# Antibody Fv mutants against an L,D-TPase catalytic domain-containing protein

Target sequence: MRWLIALLCISVVSLSHASTAPTLRGKPVDKVLVVKSERKLHLMGRGEVLKSYRISLGKEPTGAKVREGDLRTPEGFYWIDWRKTSDKYNLSMHISYPNARDAANARKKGVSAGGMIMIHGTPLDDEYPEWFFSTLDWTEGCIAMRNADMREVWSLVQDGTLIEIRP

Starting Fv, with heavy (HC) and light (LC) chains each numbered sequentially: VH: EVQLVQSGAEVKKPGESLKISCKGSGYTFTLYKIGWVRQMPGKGLEWMGIINTDTSFTRYSPSFQGQVTISADKSITTAYLQWSSLKASDTAMYYCARLNSGGDMLAFDLWGQGTLVTVSS VL: DIVMTQTPLSSPVTLGQPASISCRSSQSLLDPMEDNELSWLQQRPGQPPRLLIYEASKRASGVPDRFSGSGAGTDFTLKISRVEAEDVGVYYCMQSLEFPWTFGGGTKVEIK

All structures and effects came from comparing computer predictions of the interface, not from measurement.

## HC T55N

Computed binding went up with HC T55N, and the mutation was carried forward. In CDR-H2, Thr55 had rested against target Gln158, whereas Asn55 hydrogen-bonded to the backbone of target Asp159. Nearby, HC Asn52 switched its bond to that same backbone, and HC Asp54 gained one to target Gln158. This network probably accounted for the gain.

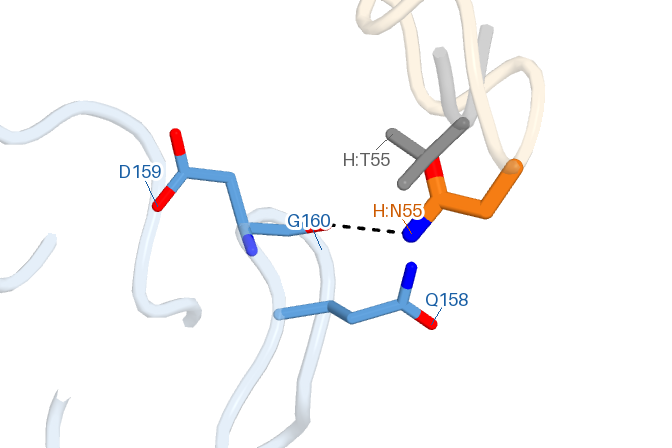
HC T55N, with the old side chain gray, the new one orange, and target Gln158, Asp159 and Gly160 blue. Only one of the repeated predictions is pictured each time, with dashes for its possible hydrogen bonds; some don't hold up in repeat predictions, and the text doesn't count them.

## LC D31K

The calculation strongly disfavored LC D31K. Asp31 in CDR-L1 had formed a salt bridge with target Lys84, and the mutant could not be placed reliably. Reversing the charge likely turned attraction into repulsion.

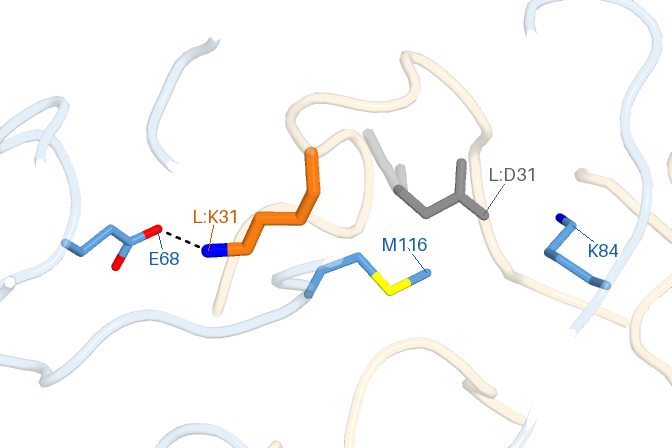
LC D31K beside target Glu68, Lys84 and Met116.

## HC L106W

HC L106W ranked far lower than the best design so far. Leu106 in CDR-H3 had lain against target Trp82 and Lys84. With tryptophan, no dependable binding mode emerged, perhaps because the indole was too large for the space.

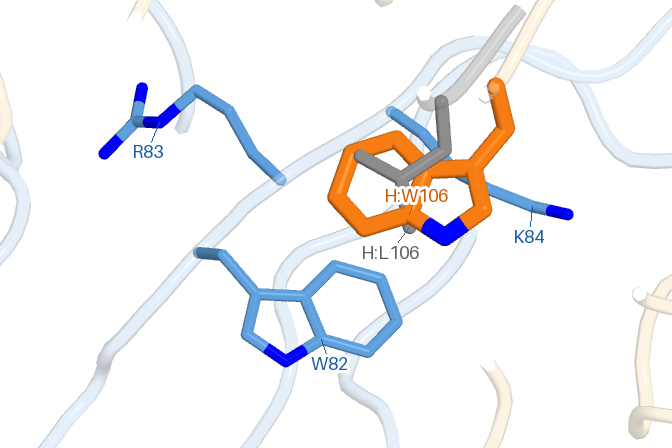
HC L106W with target Trp82, Arg83 and Lys84.

## HC F57M

The predicted effect of HC F57M was strongly negative. The CDR-H2 phenyl ring had covered target Trp79, Asp81, Asp159 and Gly160. The mutant's placement was uncertain, but a flexible methionine plausibly could not replace that broad, flat surface.

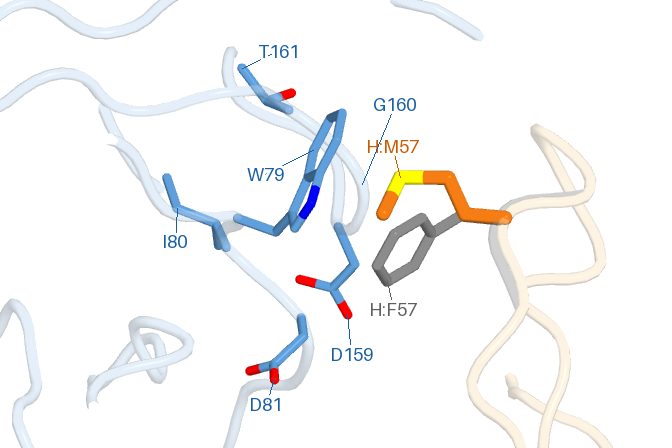
HC F57M laid onto the earlier design's pose, near target Trp79, Asp81, Asp159 and Gly160.

## LC P32W

With LC P32W, computed binding fell sharply. Pro32 in CDR-L1 had nestled against target Met116, Met118 and Cys142, and the mutant gave no trustworthy complex. Tryptophan may have crowded this nonpolar patch, or the loop may have needed proline's rigidity.

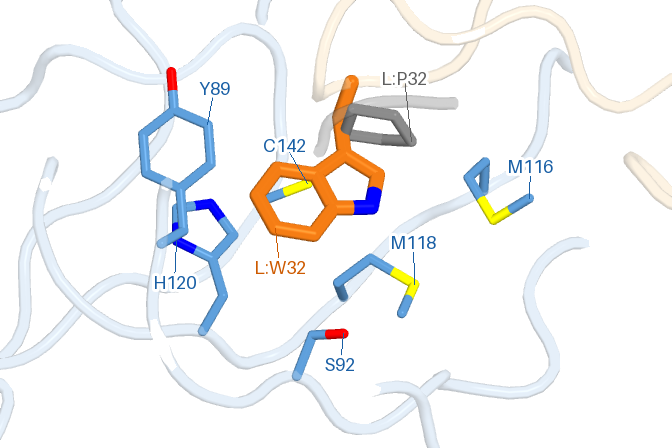
LC P32W facing target Met116, Met118 and Cys142.

## LC E37G

LC E37G ranked lower. Glu37 in CDR-L1 had made a salt bridge to target Lys84, while glycine kept no consistent contact. Losing the charge pair was the likely cause, although CDR-H2 contacts also shifted.

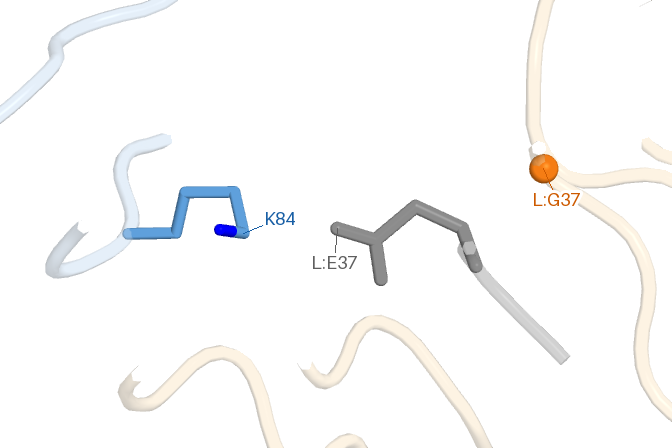
LC E37G and target Lys84.

## LC D35Y

The calculation disfavored LC D35Y. Asp35 in CDR-L1 had paired with both Lys84 and Lys88 of the target. Tyrosine instead hydrogen-bonded to the backbone of target Asp87, apparently a poor exchange for a carboxylate between two positive charges.

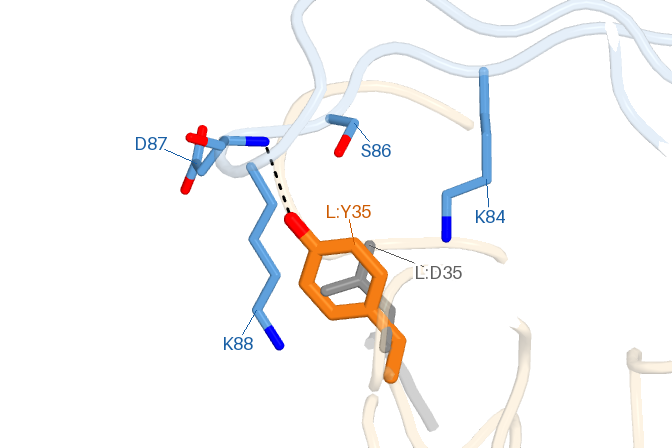
LC D35Y among target Lys84, Ser86, Asp87 and Lys88.

## HC R59L

HC R59L left computed binding about level and was not kept. Arg59 in CDR-H2 had formed a salt bridge with target Asp81, and leucine simply leaned on that residue. This charge pair seemed more replaceable than those around target Lys84.

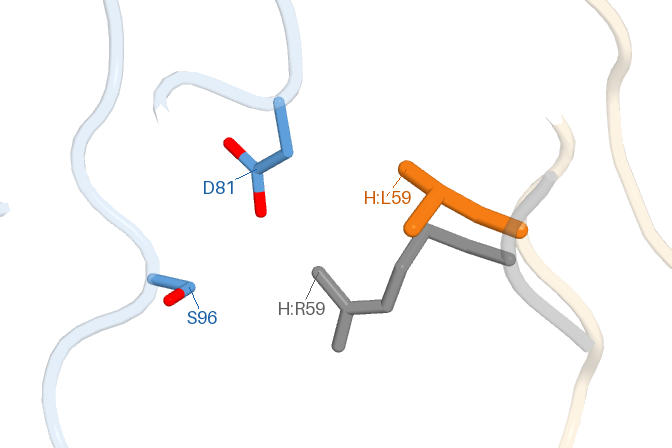
HC R59L near target Asp81 and Ser96.

## HC N55L

Computed binding dropped steeply with HC N55L. Asn55 had bonded to the backbone of target Asp159, and the mutant had no well-defined position on the target. Leucine is similar in size but its side chain cannot hydrogen-bond, which suggested that the amide mattered.

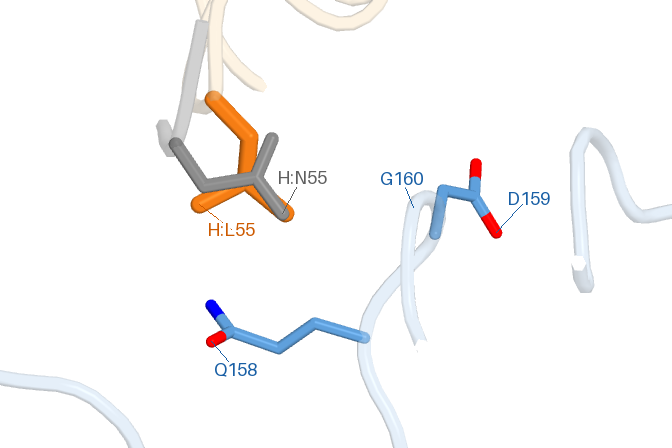
HC N55L beside target Gln158, Asp159 and Gly160.

## HC N55D

HC N55D had a large negative predicted effect, and no reliable complex emerged. Aspartate keeps asparagine's shape but cannot donate a side-chain hydrogen bond to the backbone of target Asp159. Its charge may also have repelled that residue.

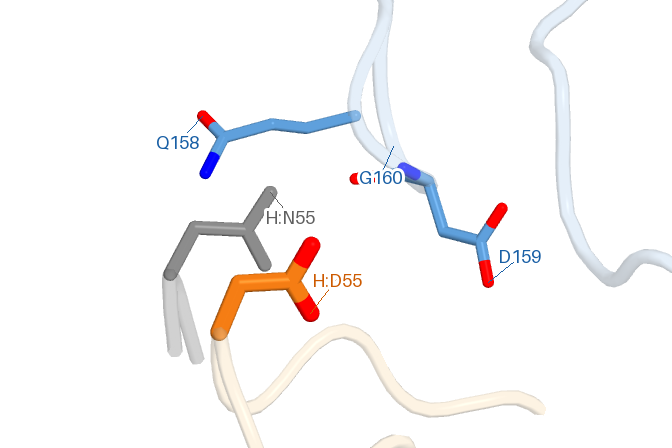
HC N55D beside target Gln158, Asp159 and Gly160.

## LC M33N

The LC M33N mutant ranked lower. Met33 in CDR-L1 had filled a pocket lined by target Lys84, Ser86, Tyr89, Ser92, Met118 and His120. Asparagine hydrogen-bonded to both serines but lost the rest, and LC Glu34 let go of target Tyr89. The new polar bonds apparently did not repay the lost packing.

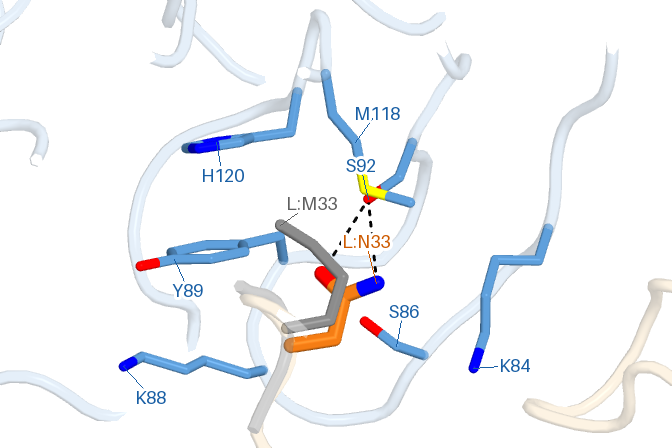
LC M33N among target Ser86, Tyr89, Ser92, Met118 and His120.

## HC S101G

The predicted effect of HC S101G was roughly neutral, so serine stayed. Ser101 in CDR-H3 had touched target Lys84 and bonded to the backbones of target Arg83 and Thr85. Glycine held no lasting contact, but a new backbone-to-backbone bond between HC Gly103 and target Thr85 may have compensated.

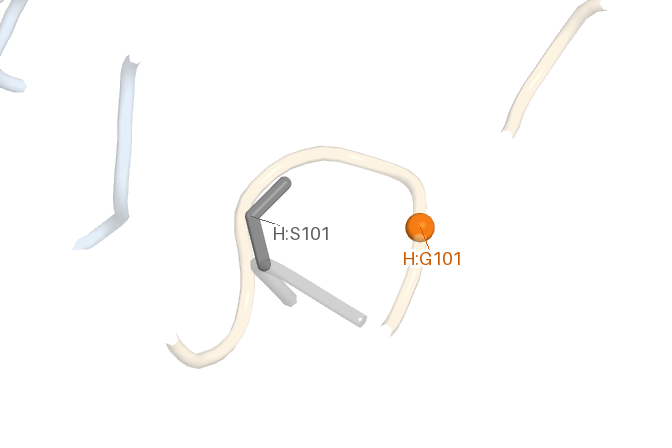
HC S101G, with the old binder laid onto the new pose and no target residue close enough to draw.

## LC M33L

The calculation favored LC M33L, and this mutant became the best design so far. Leucine touched the same target residues as methionine, so the contacts alone did not explain the gain. A less flexible side chain that, unlike asparagine, remained nonpolar may have settled into the pocket more easily.

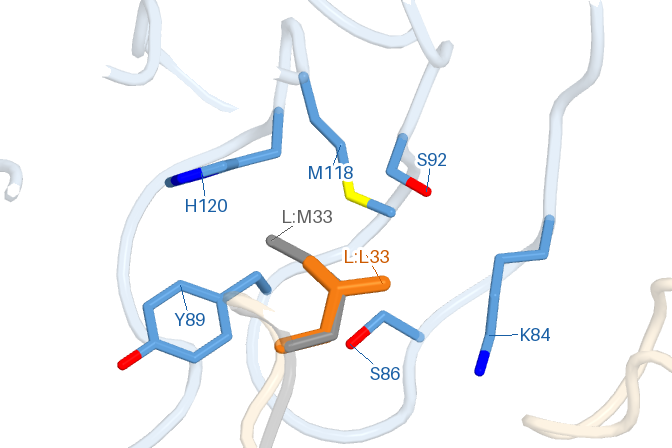
LC M33L among target Ser86, Tyr89, Ser92, Met118 and His120.

## LC L97V

Computed binding rose with LC L97V, which was also kept. Both leucine and valine at this CDR-L3 position sat against target Met116. The smaller side chain may have fitted more comfortably, though the contacts showed no difference.

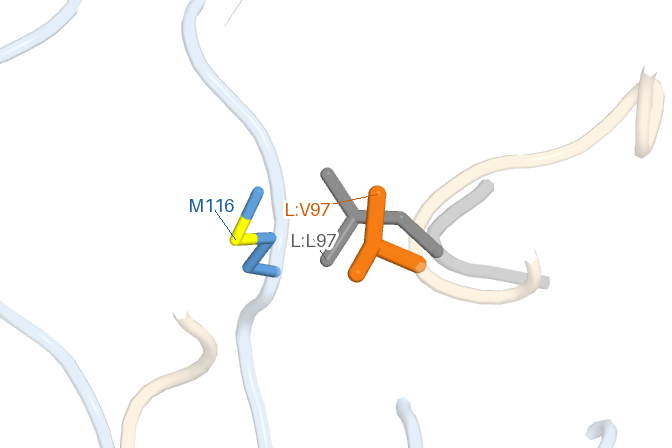
LC L97V against target Met116.

## HC G103L

HC G103L ranked about level with the best design so far and was set aside. Either residue at this CDR-H3 position hydrogen-bonded to target Thr85 through its own backbone, which probably made the side chain unimportant.

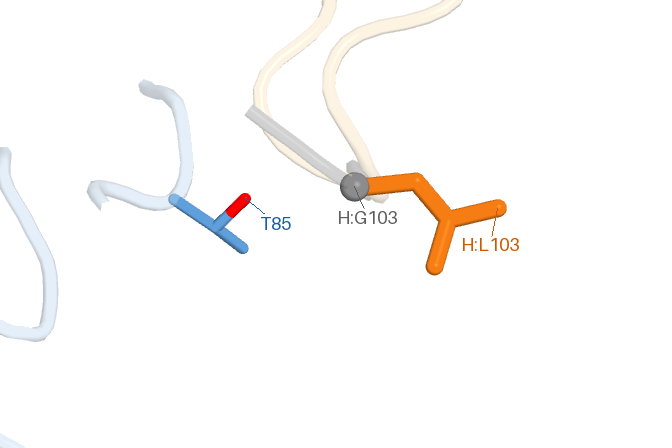
HC G103L next to target Thr85.

## HC D104H

Computed binding hardly moved with HC D104H, and aspartate was retained. Asp104 in CDR-H3 had bonded along target Thr85, Ser86 and Asp87, despite the like charge of Asp87. Histidine removed that mismatch and hydrogen-bonded to the acid, but LC Asp35 lost its salt bridge to target Lys88, possibly cancelling any benefit.

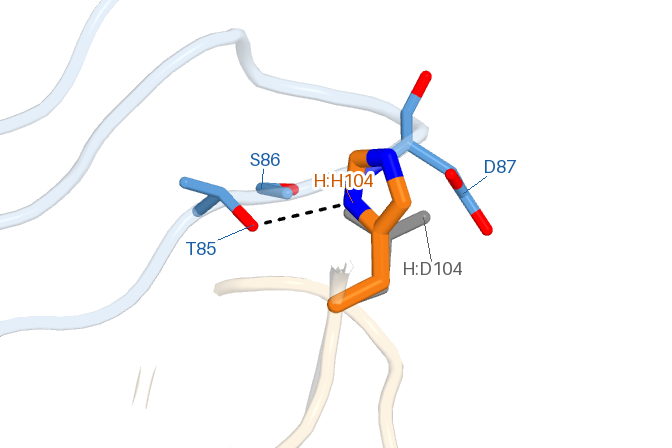
HC D104H along target Thr85, Ser86 and Asp87.

## HC N52S

HC N52S had a positive predicted effect and was carried forward. Asn52 in CDR-H2 had bonded to the backbone of target Asp159, whereas serine only grazed that residue. Meanwhile, HC Lys33 shifted its packing from target Asp159 to target Trp82. The smaller serine may have given the lysine room to sit better.

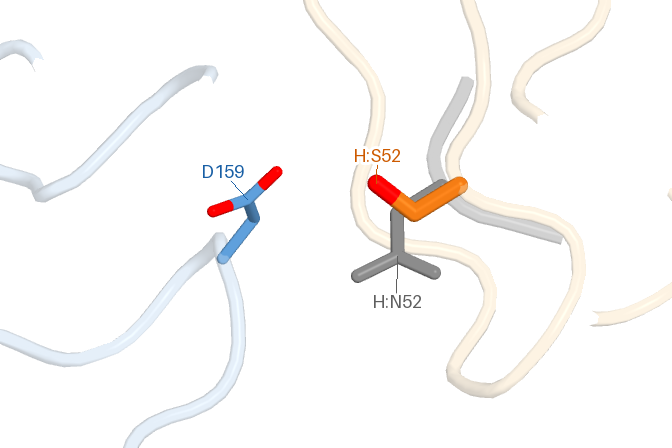
HC N52S near target Asp159.

## The final design

The best design overall combined HC N52S, HC T55N, LC M33L and LC L97V. It ranked far higher than the start, and its interface was predicted with confidence.

Final sequence: VH: EVQLVQSGAEVKKPGESLKISCKGSGYTFTLYKIGWVRQMPGKGLEWMGIISTDNSFTRYSPSFQGQVTISADKSITTAYLQWSSLKASDTAMYYCARLNSGGDMLAFDLWGQGTLVTVSS VL: DIVMTQTPLSSPVTLGQPASISCRSSQSLLDPLEDNELSWLQQRPGQPPRLLIYEASKRASGVPDRFSGSGAGTDFTLKISRVEAEDVGVYYCMQSVEFPWTFGGGTKVEIK

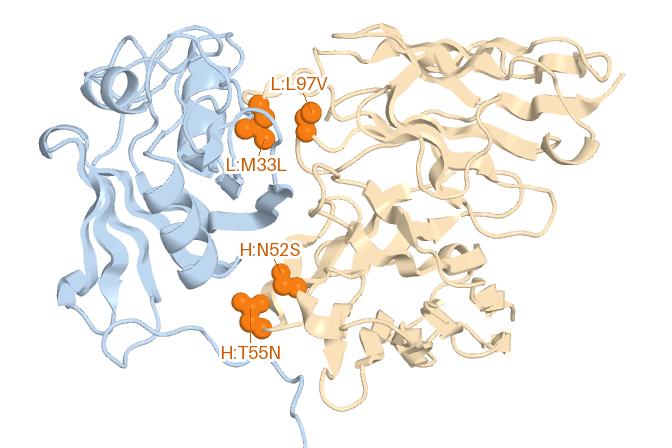
The whole final complex, with the target pale blue, the binder pale orange, and side chains that differ from the start as orange spheres.

## What the predictions favored

The predictions favored acidic CDR-L1 residues facing target Lys84 and Lys88, notably LC Asp35 and Glu37. Aspartate was also much preferred to lysine at LC 31, although in the final complex it lay against target Met118 without its earlier salt bridge.

Around target Met116 and Met118, compact nonpolar side chains ranked highest: proline at LC 32, leucine at LC 33 and valine at LC 97. The calculation also preferred an aromatic ring at HC 57 and leucine at HC 106, the latter against target Trp82. Beside target Asp159, it favored a neutral amide at HC 55 and a small serine at HC 52. HC 59, 101, 103 and 104 each tolerated the one substitution tried.

The changes to avoid, by these predictions, were removing or reversing those CDR-L1 charges, putting tryptophan at LC 32 or HC 106, making LC 33 short and polar, giving up the HC 57 ring, and placing leucine or aspartate at HC 55.